Target: Hpt domain-containing protein from Nitrospira sp.

Target sequence: MSDMAPVTSSCGAGPIVVLVDSAFEPLIPKFMANRNKELATMTEALATSDFATIRQLAHGMKGVSGSYGFHAMTTIAGRMEEAAKVANGTSIRQDLLELASYLTRVEITYE

Starting binder, the first baseline: QQQQQQQQQQQRLQQQIQKLEKLLRKFQRRFLRSFGNNEDGEYDFKQFLAMIEDIIEVIKKLRKKLKQ

This is the structural model for those sequences.
């Protein structure tokens, strides 16, 4: 019996399509640029165990991302906010890697 | 025919402005609720104010296009 799955196929490796209301298109470049700045800031904060900064930025990211349809970002930010409240650096590192992957892979389709 | 296309373009701009105004009201309500939250209120205030300012700037540009 042969294998059912390809050797190197990965369901999560390709682009992540996000559908965004076309009316919001002028807002999106700055919105995404700000999320990338927050990722960099939280990464630096983790290196110095500044969990307060991580909690605050994750909270803000959770609060704004759902309005545009970036629901995976909301989920990642919510987990990271909770991990920061208990100073769980290992969990935060994994969440930051997931967020970085998401931001690199997201492709916006306007409708 | 050209007049019809111009009218359709203006209707699309008006619809876009209406959707942005709805989004603006959503953030304005969240901004107003941020008062009185001691732990996160100052951060929520700044975050939602920045979003409100960005939306208002886009609406102003679109309204200028409609009036030209």
């Amino acid at each position: 019996m042969s294998d059912m799955a390809p050797v190197t196929s990965s369901c999560g490796a390709g682009p992540i399509v996000v559908l965004v209301d076309s009316a919001f298109e002028p807002l999106i470049p700055k919105f995404m640029a700000n999320r990338n700045k927050e990722l960099a800031t939280m990464t630096e904060a983790l290196a110095t165990s500044d969990f307060a900064t991580i909690r605050q930025l994750a909270h803000g990211m959770k609060g704004v991302s759902g309005s545009y349809g970036f629901h995976a970002m909301t989920t990642i930010a919510g987990r990271m906010e909770e991990a920061a409240k208990v100073a769980n650096g290992t969990s935060i590192r994994q969440d930051l890697l997931e967020l970085a992957s998401y931001l690199t892979r997201v492709e916006i389709t306007y409708e | 025919q050209q007049q019809q296309q111009q009218q359709q373009q203006q209707q699309r701009l008006q619809q876009q402005i209406q959707k942005l105004e709805k989004l603006l009201r959503k953030f304005q309500r969240r901004f107003l609720r941020s008062f009185g939250n001691n732990e996160d209120g100052e951060y929520d205030f700044k975050q939602f104010l920045a979003m409100i300012e960005d939306i208002i700037e886009v609406i102003k540009k679109l309204r200028k296009k409609l009036k030209q």

Every structure here is a model, and every verdict on binding is a prediction computed from the modelled interface, not a measurement.

## Step 1: L20M

The mutation L20M, in the binder's helix 1, ranks far lower than the baseline. L20 rests against the target's F24. M20 leaves that ring and touches the target's P26 and L27 instead. Nearby, K19 loses its contact with the target's D21, and L23 loses its contact with Y68. Both side chains are greasy and similar in size, so the likely problem is fit: methionine's long, flexible chain may not settle where the branched leucine does. The baseline keeps L20.

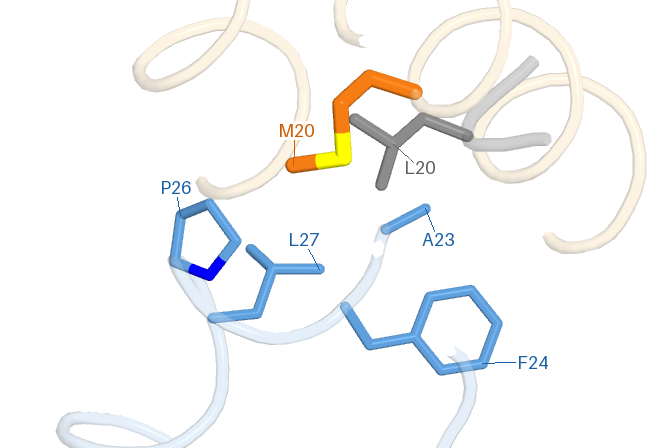
Close-up of L20M, with the old side chain in gray, the new one in orange and the target's A23, F24, P26 and L27 in blue. Only one of the repeated predictions is pictured each time, with dashes for its possible hydrogen bonds; the description keeps to bonds found in a majority of the models.

## Step 2: D54Y

The mutation D54Y, in helix 2, leaves computed binding about where it was. D54 forms a salt bridge with the target's K30. Y54 gives up that charge pair but still touches K30, adds contact with L27, and hydrogen-bonds to the backbone of P26. The new contacts probably make up for the lost charge attraction, since tyrosine offers both a ring and a polar hydroxyl. With no gain predicted, D54 stays in the baseline.

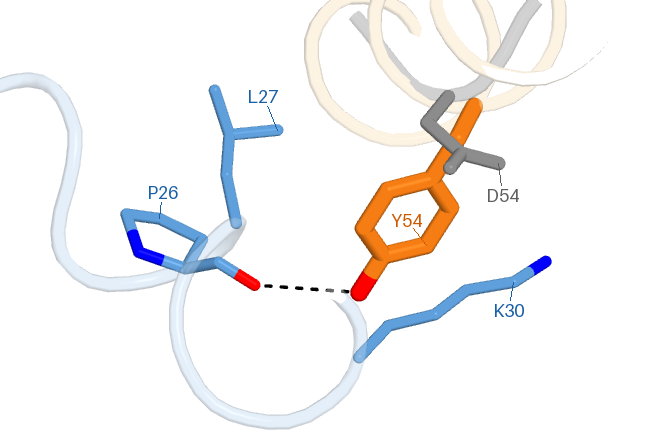
Close-up of D54Y beside the target's P26, L27 and K30.

## Step 3: L20F

The mutation L20F puts an aromatic ring at position 20 of helix 1, and it is expected to reduce affinity by a large margin. The baseline leucine sits against the target's F24. With phenylalanine, the modelling yields no binding arrangement that can be trusted, so there are no new contacts to compare. One plausible reading is that the ring is too bulky for the space leucine fills. The baseline is unchanged.

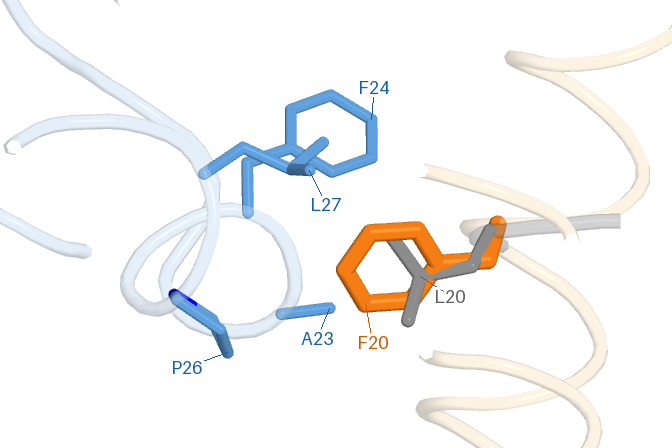
Close-up of L20F, drawn with the target's A23, F24, P26 and L27.

## Step 4: L23V

The mutation L23V, one helical turn beyond position 20, sends computed binding down sharply. L23 touches two aromatic residues of the target, F24 and Y68. V23 keeps F24 but loses Y68. The change is felt more widely too: Q16 and R30 lose their hydrogen bonds to the backbones of A23 and G63, and Q47 no longer touches G60. Valine is one carbon shorter than leucine, which may leave a gap here. L23 remains in the baseline.

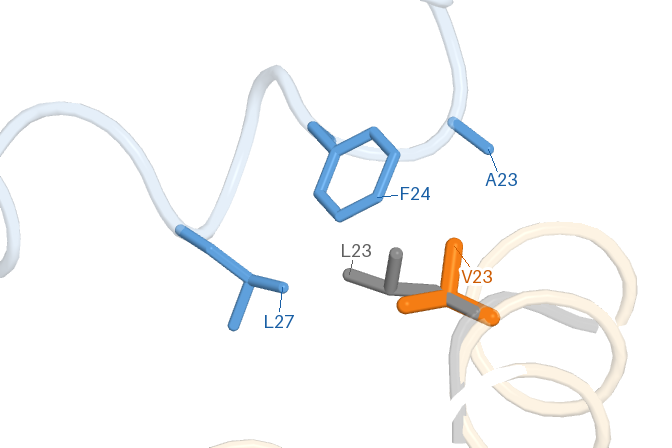
Close-up of L23V near the target's A23, F24 and L27, with the old binder laid onto the new pose.

## Step 5: L20A

The mutation L20A trims position 20 to a single methyl group and ranks far lower than the baseline. As in step 3, the model offers no dependable placement against the target, so what replaces the leucine's contact with F24 can't be said. Alanine has little greasy surface to offer an aromatic ring, and that loss probably matters. The baseline goes forward with L20.

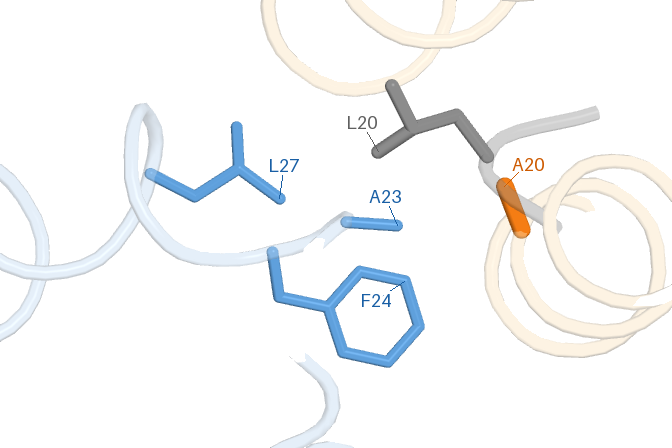
Close-up of L20A, drawn with the target's A23, F24 and L27.

## Step 6: L23I

The mutation L23I swaps leucine for its isomer, and the predicted loss of affinity is large. I23 holds on to the target's F24 and gains A23, but it misses Y68, which L23 touches. Q16 also loses its contact and its hydrogen bond at A23, and K19 no longer touches D21. Isoleucine has the same number of carbons as leucine but branches closer to the backbone, so shape, rather than greasiness, seems to be the issue. The baseline still carries L23.

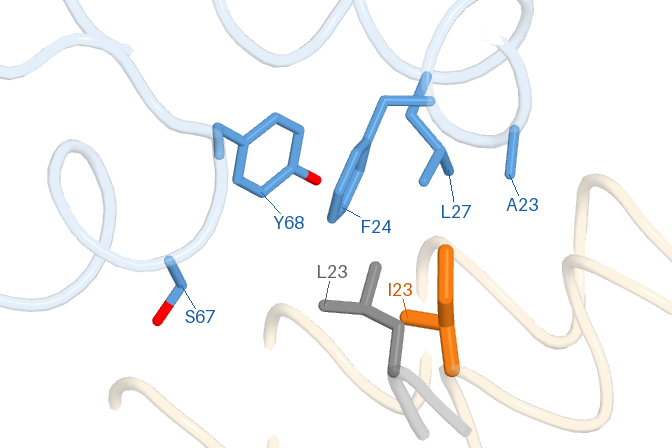
Close-up of L23I with the target's A23, F24, L27, S67 and Y68.

## Step 7: Q15R

The mutation Q15R, in helix 1, ranks higher than the baseline. Yet neither Q15 nor R15 makes a lasting contact with the target. The only listed change lies elsewhere: the binder's D40 no longer sits close to the target's E81, a pairing of two negative charges. The contacts don't account for the gain. Arginine does add a positive charge, but whether that is the cause remains open. R15 joins the baseline, and what follows is built on it.

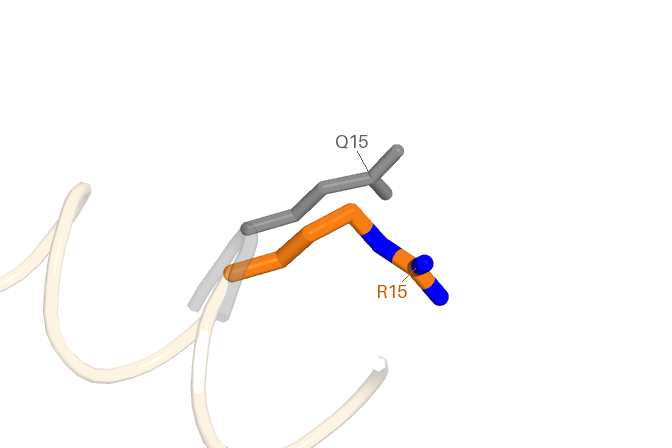
Close-up of Q15R, where no target residue lies close enough to be drawn.

## Step 8: L23I

The mutation L23I returns, now on the baseline with R15, and again it ranks far lower. I23 touches the target's F24 but not Y68, while Q16 once more loses its hold on A23 and K19 its contact with D21. Two contacts appear elsewhere, F27 with Y68 and D40 with H59, without rescuing the prediction. The result agrees with step 6: isoleucine's shape probably suits this spot poorly, with or without R15. L23 is retained.

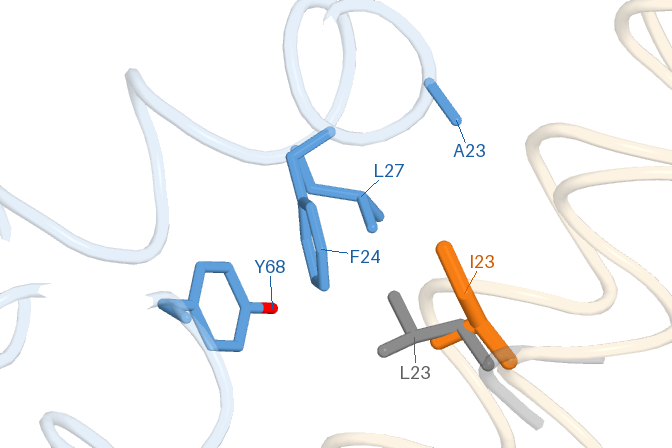
Close-up of L23I on the R15 background, with the target's A23, F24, L27 and Y68.

## Step 9: D40E

The mutation D40E, in the loop between the helices, ranks level with the baseline. D40 forms a salt bridge with the target's R55 and touches Q56. E40 keeps the negative charge on a longer side chain, but it has no lasting contact with the target in the model. Losing a salt bridge without a predicted penalty suggests that this one contributes little, perhaps because the charge itself is preserved. D40 stays in place.

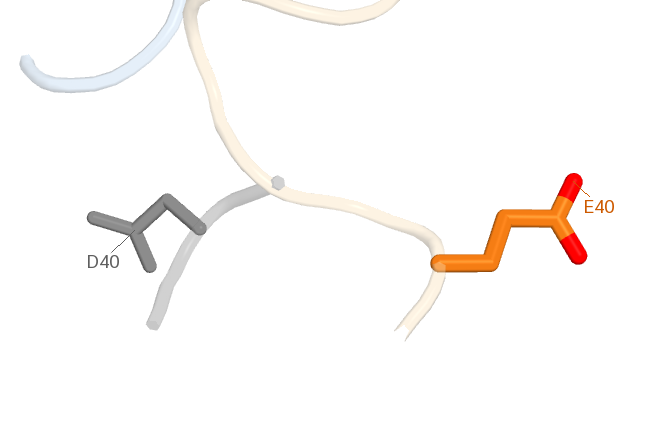
Close-up of D40E, the old binder laid onto the new pose, with no target residue close enough to be drawn.

## Step 10: Q47R

The mutation Q47R, in helix 2, brings no real change in computed binding. Q47 hydrogen-bonds to the target's E38 and touches G60. R47 turns the link to E38 into a salt bridge, keeps G60 and adds V64. It also comes close to the target's R35, another positive charge. Attraction to E38 and repulsion from R35 may roughly cancel. The baseline keeps Q47.

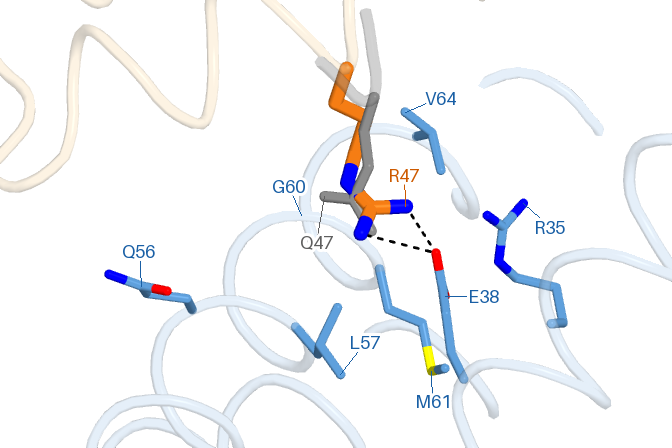
Close-up of Q47R among the target's R35, E38, Q56, L57, G60, M61 and V64.

## Step 11: Y43L

The mutation Y43L, near the start of helix 2, comes out about even with the baseline. Y43 lies against the target's Q56 and L57. L43 keeps Q56 and exchanges L57 for H59. D40 also touches H59 now, though it again sits near the like-charged E81. The aromatic ring appears dispensable here, since a smaller greasy side chain covers a similar amount of ground. Y43 is kept.

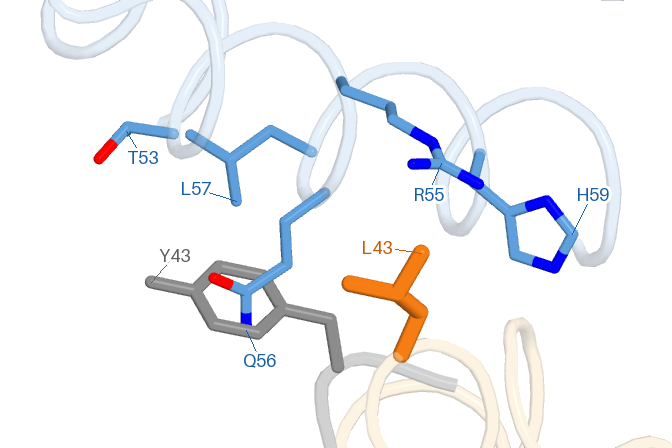
Close-up of Y43L with the target's T53, R55, Q56, L57 and H59.

## Step 12: F27V

The mutation F27V, further along helix 1, is expected to leave affinity about the same. F27 rests on the target's V64 and S67. V27 is much smaller: it loses V64 and only grazes S67. Such a clear loss of contact with no predicted cost suggests that the phenylalanine was adding little, perhaps because one of its neighbors, S67, is polar. The baseline still has F27.

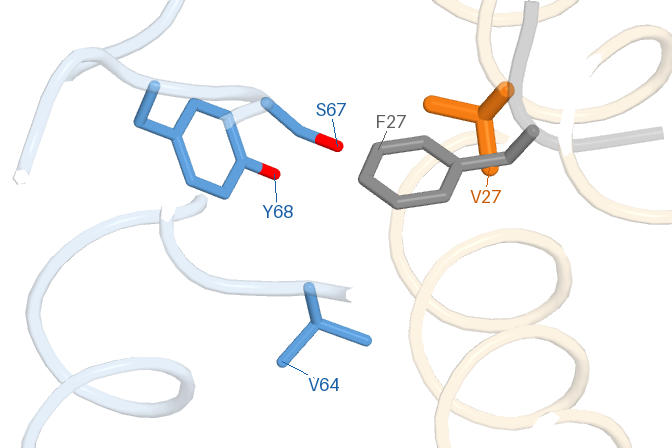
Close-up of F27V facing the target's V64, S67 and Y68.

## Step 13: L20F

The mutation L20F is tried again, this time alongside R15, and computed binding drops steeply. In this baseline L20 touches both F24 and L27 of the target. F20 once more gives no pose worth trusting, so its contacts can't be read. The repeat matches step 3, and excess bulk is still the simplest guess. L20 stays.

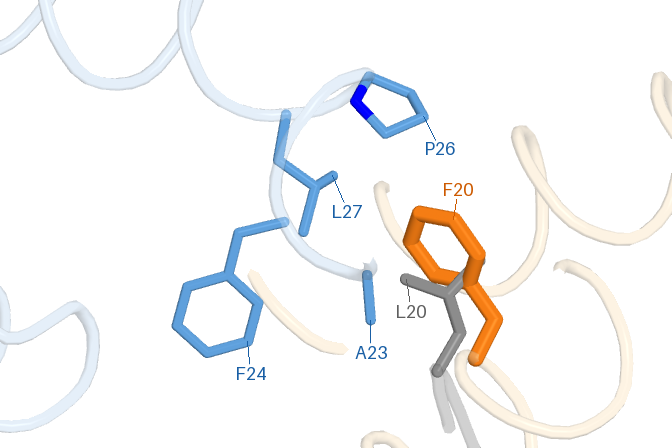
Close-up of L20F on the R15 background, with the target's A23, F24, P26 and L27.

## Step 14: L23W

The mutation L23W places a large aromatic side chain at position 23, and it ranks lower than the baseline, though the drop is less severe than with valine or isoleucine. W23 still touches the target's F24 but not Y68. Around it, Q16 loses its hydrogen bond to the backbone of A23, L20 loses L27 and F27 loses V64. Tryptophan's size may be disturbing its neighbors. The baseline holds on to L23.

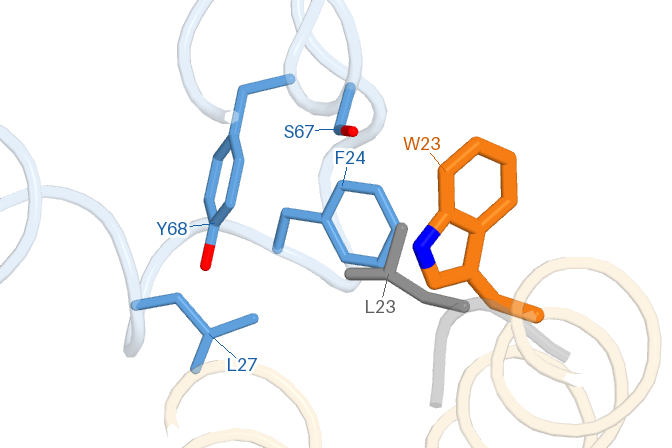
Close-up of L23W with the target's F24, L27, S67 and Y68.

## Step 15: K19M

The mutation K19M removes a positive charge from helix 1 and is expected to reduce affinity. K19 forms a salt bridge with the target's D21 and also touches A23. M19 keeps A23 and picks up F24, but it can't pair with D21. Extra greasy contact seems a poor trade for the lost charge attraction. K19 remains in the baseline.

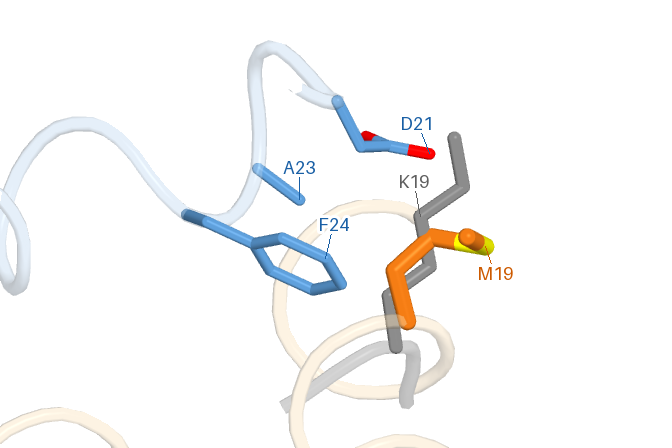
Close-up of K19M with the target's D21, A23 and F24.

## Step 16: F27R

The mutation F27R replaces a greasy ring with a long, charged side chain, and computed binding goes up. F27 touches the target's V64 and S67. R27 instead hydrogen-bonds to S67 and to the backbone of G63. In helix 2, D40 and D44 gain contact with H59 and Y43 with G60, while Q47 loses its hydrogen bond to E38. Arginine's ability to hydrogen-bond probably suits this polar spot better than a ring does. R27 enters the baseline.

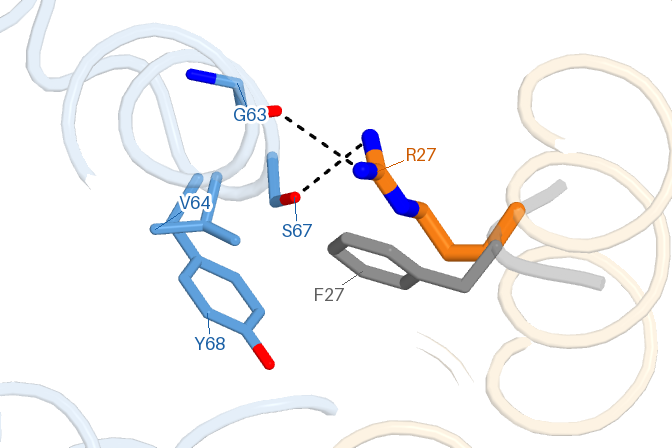
Close-up of F27R with the target's G63, V64, S67 and Y68.

## The final design

The overall best is the design from step 16, which carries Q15R and F27R. It is predicted to bind far better than the starting binder.

Final sequence: QQQQQQQQQQQRLQRQIQKLEKLLRKRQRRFLRSFGNNEDGEYDFKQFLAMIEDIIEVIKKLRKKLKQ

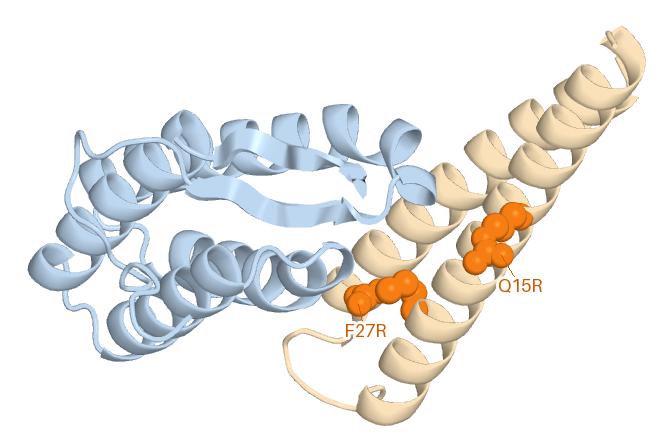
The whole final complex, with the target in pale blue, the binder in pale orange and the side chains that differ from the start as orange spheres.

## What this target wants from a binder

The predictions favor a helix 1 whose contact face mixes greasy and polar side chains. Leucine is the clear preference at positions 20 and 23, both of which meet the target's F24. At 20, methionine, phenylalanine and alanine all rank far lower. At 23, valine and isoleucine do too, and tryptophan is worse by less. All three lose Y68, but the final design's L23 doesn't touch it either, so that contact can't be the whole story. Fit against F24 and its surroundings is the safer lesson.

Position 19 wants a positive charge to pair with the target's D21; the one greasy replacement tried ranks lower. Position 27 favors a long side chain that can hydrogen-bond with S67 and the backbone of G63. Valine merely matches phenylalanine there, while arginine surpasses it.

Helix 2 and the loop before it look more forgiving. Single swaps at 40, 43, 47 and 54 leave the ranking about level, so their contacts with R55, L57, E38 and K30 shouldn't be treated as essential one by one. Changing several together is untested.

Arginine at 15 is also favored, for reasons the contacts don't show. What to avoid, on these predictions, is reshaping the leucines at 20 and 23 or giving up the charge at 19 for more greasy surface.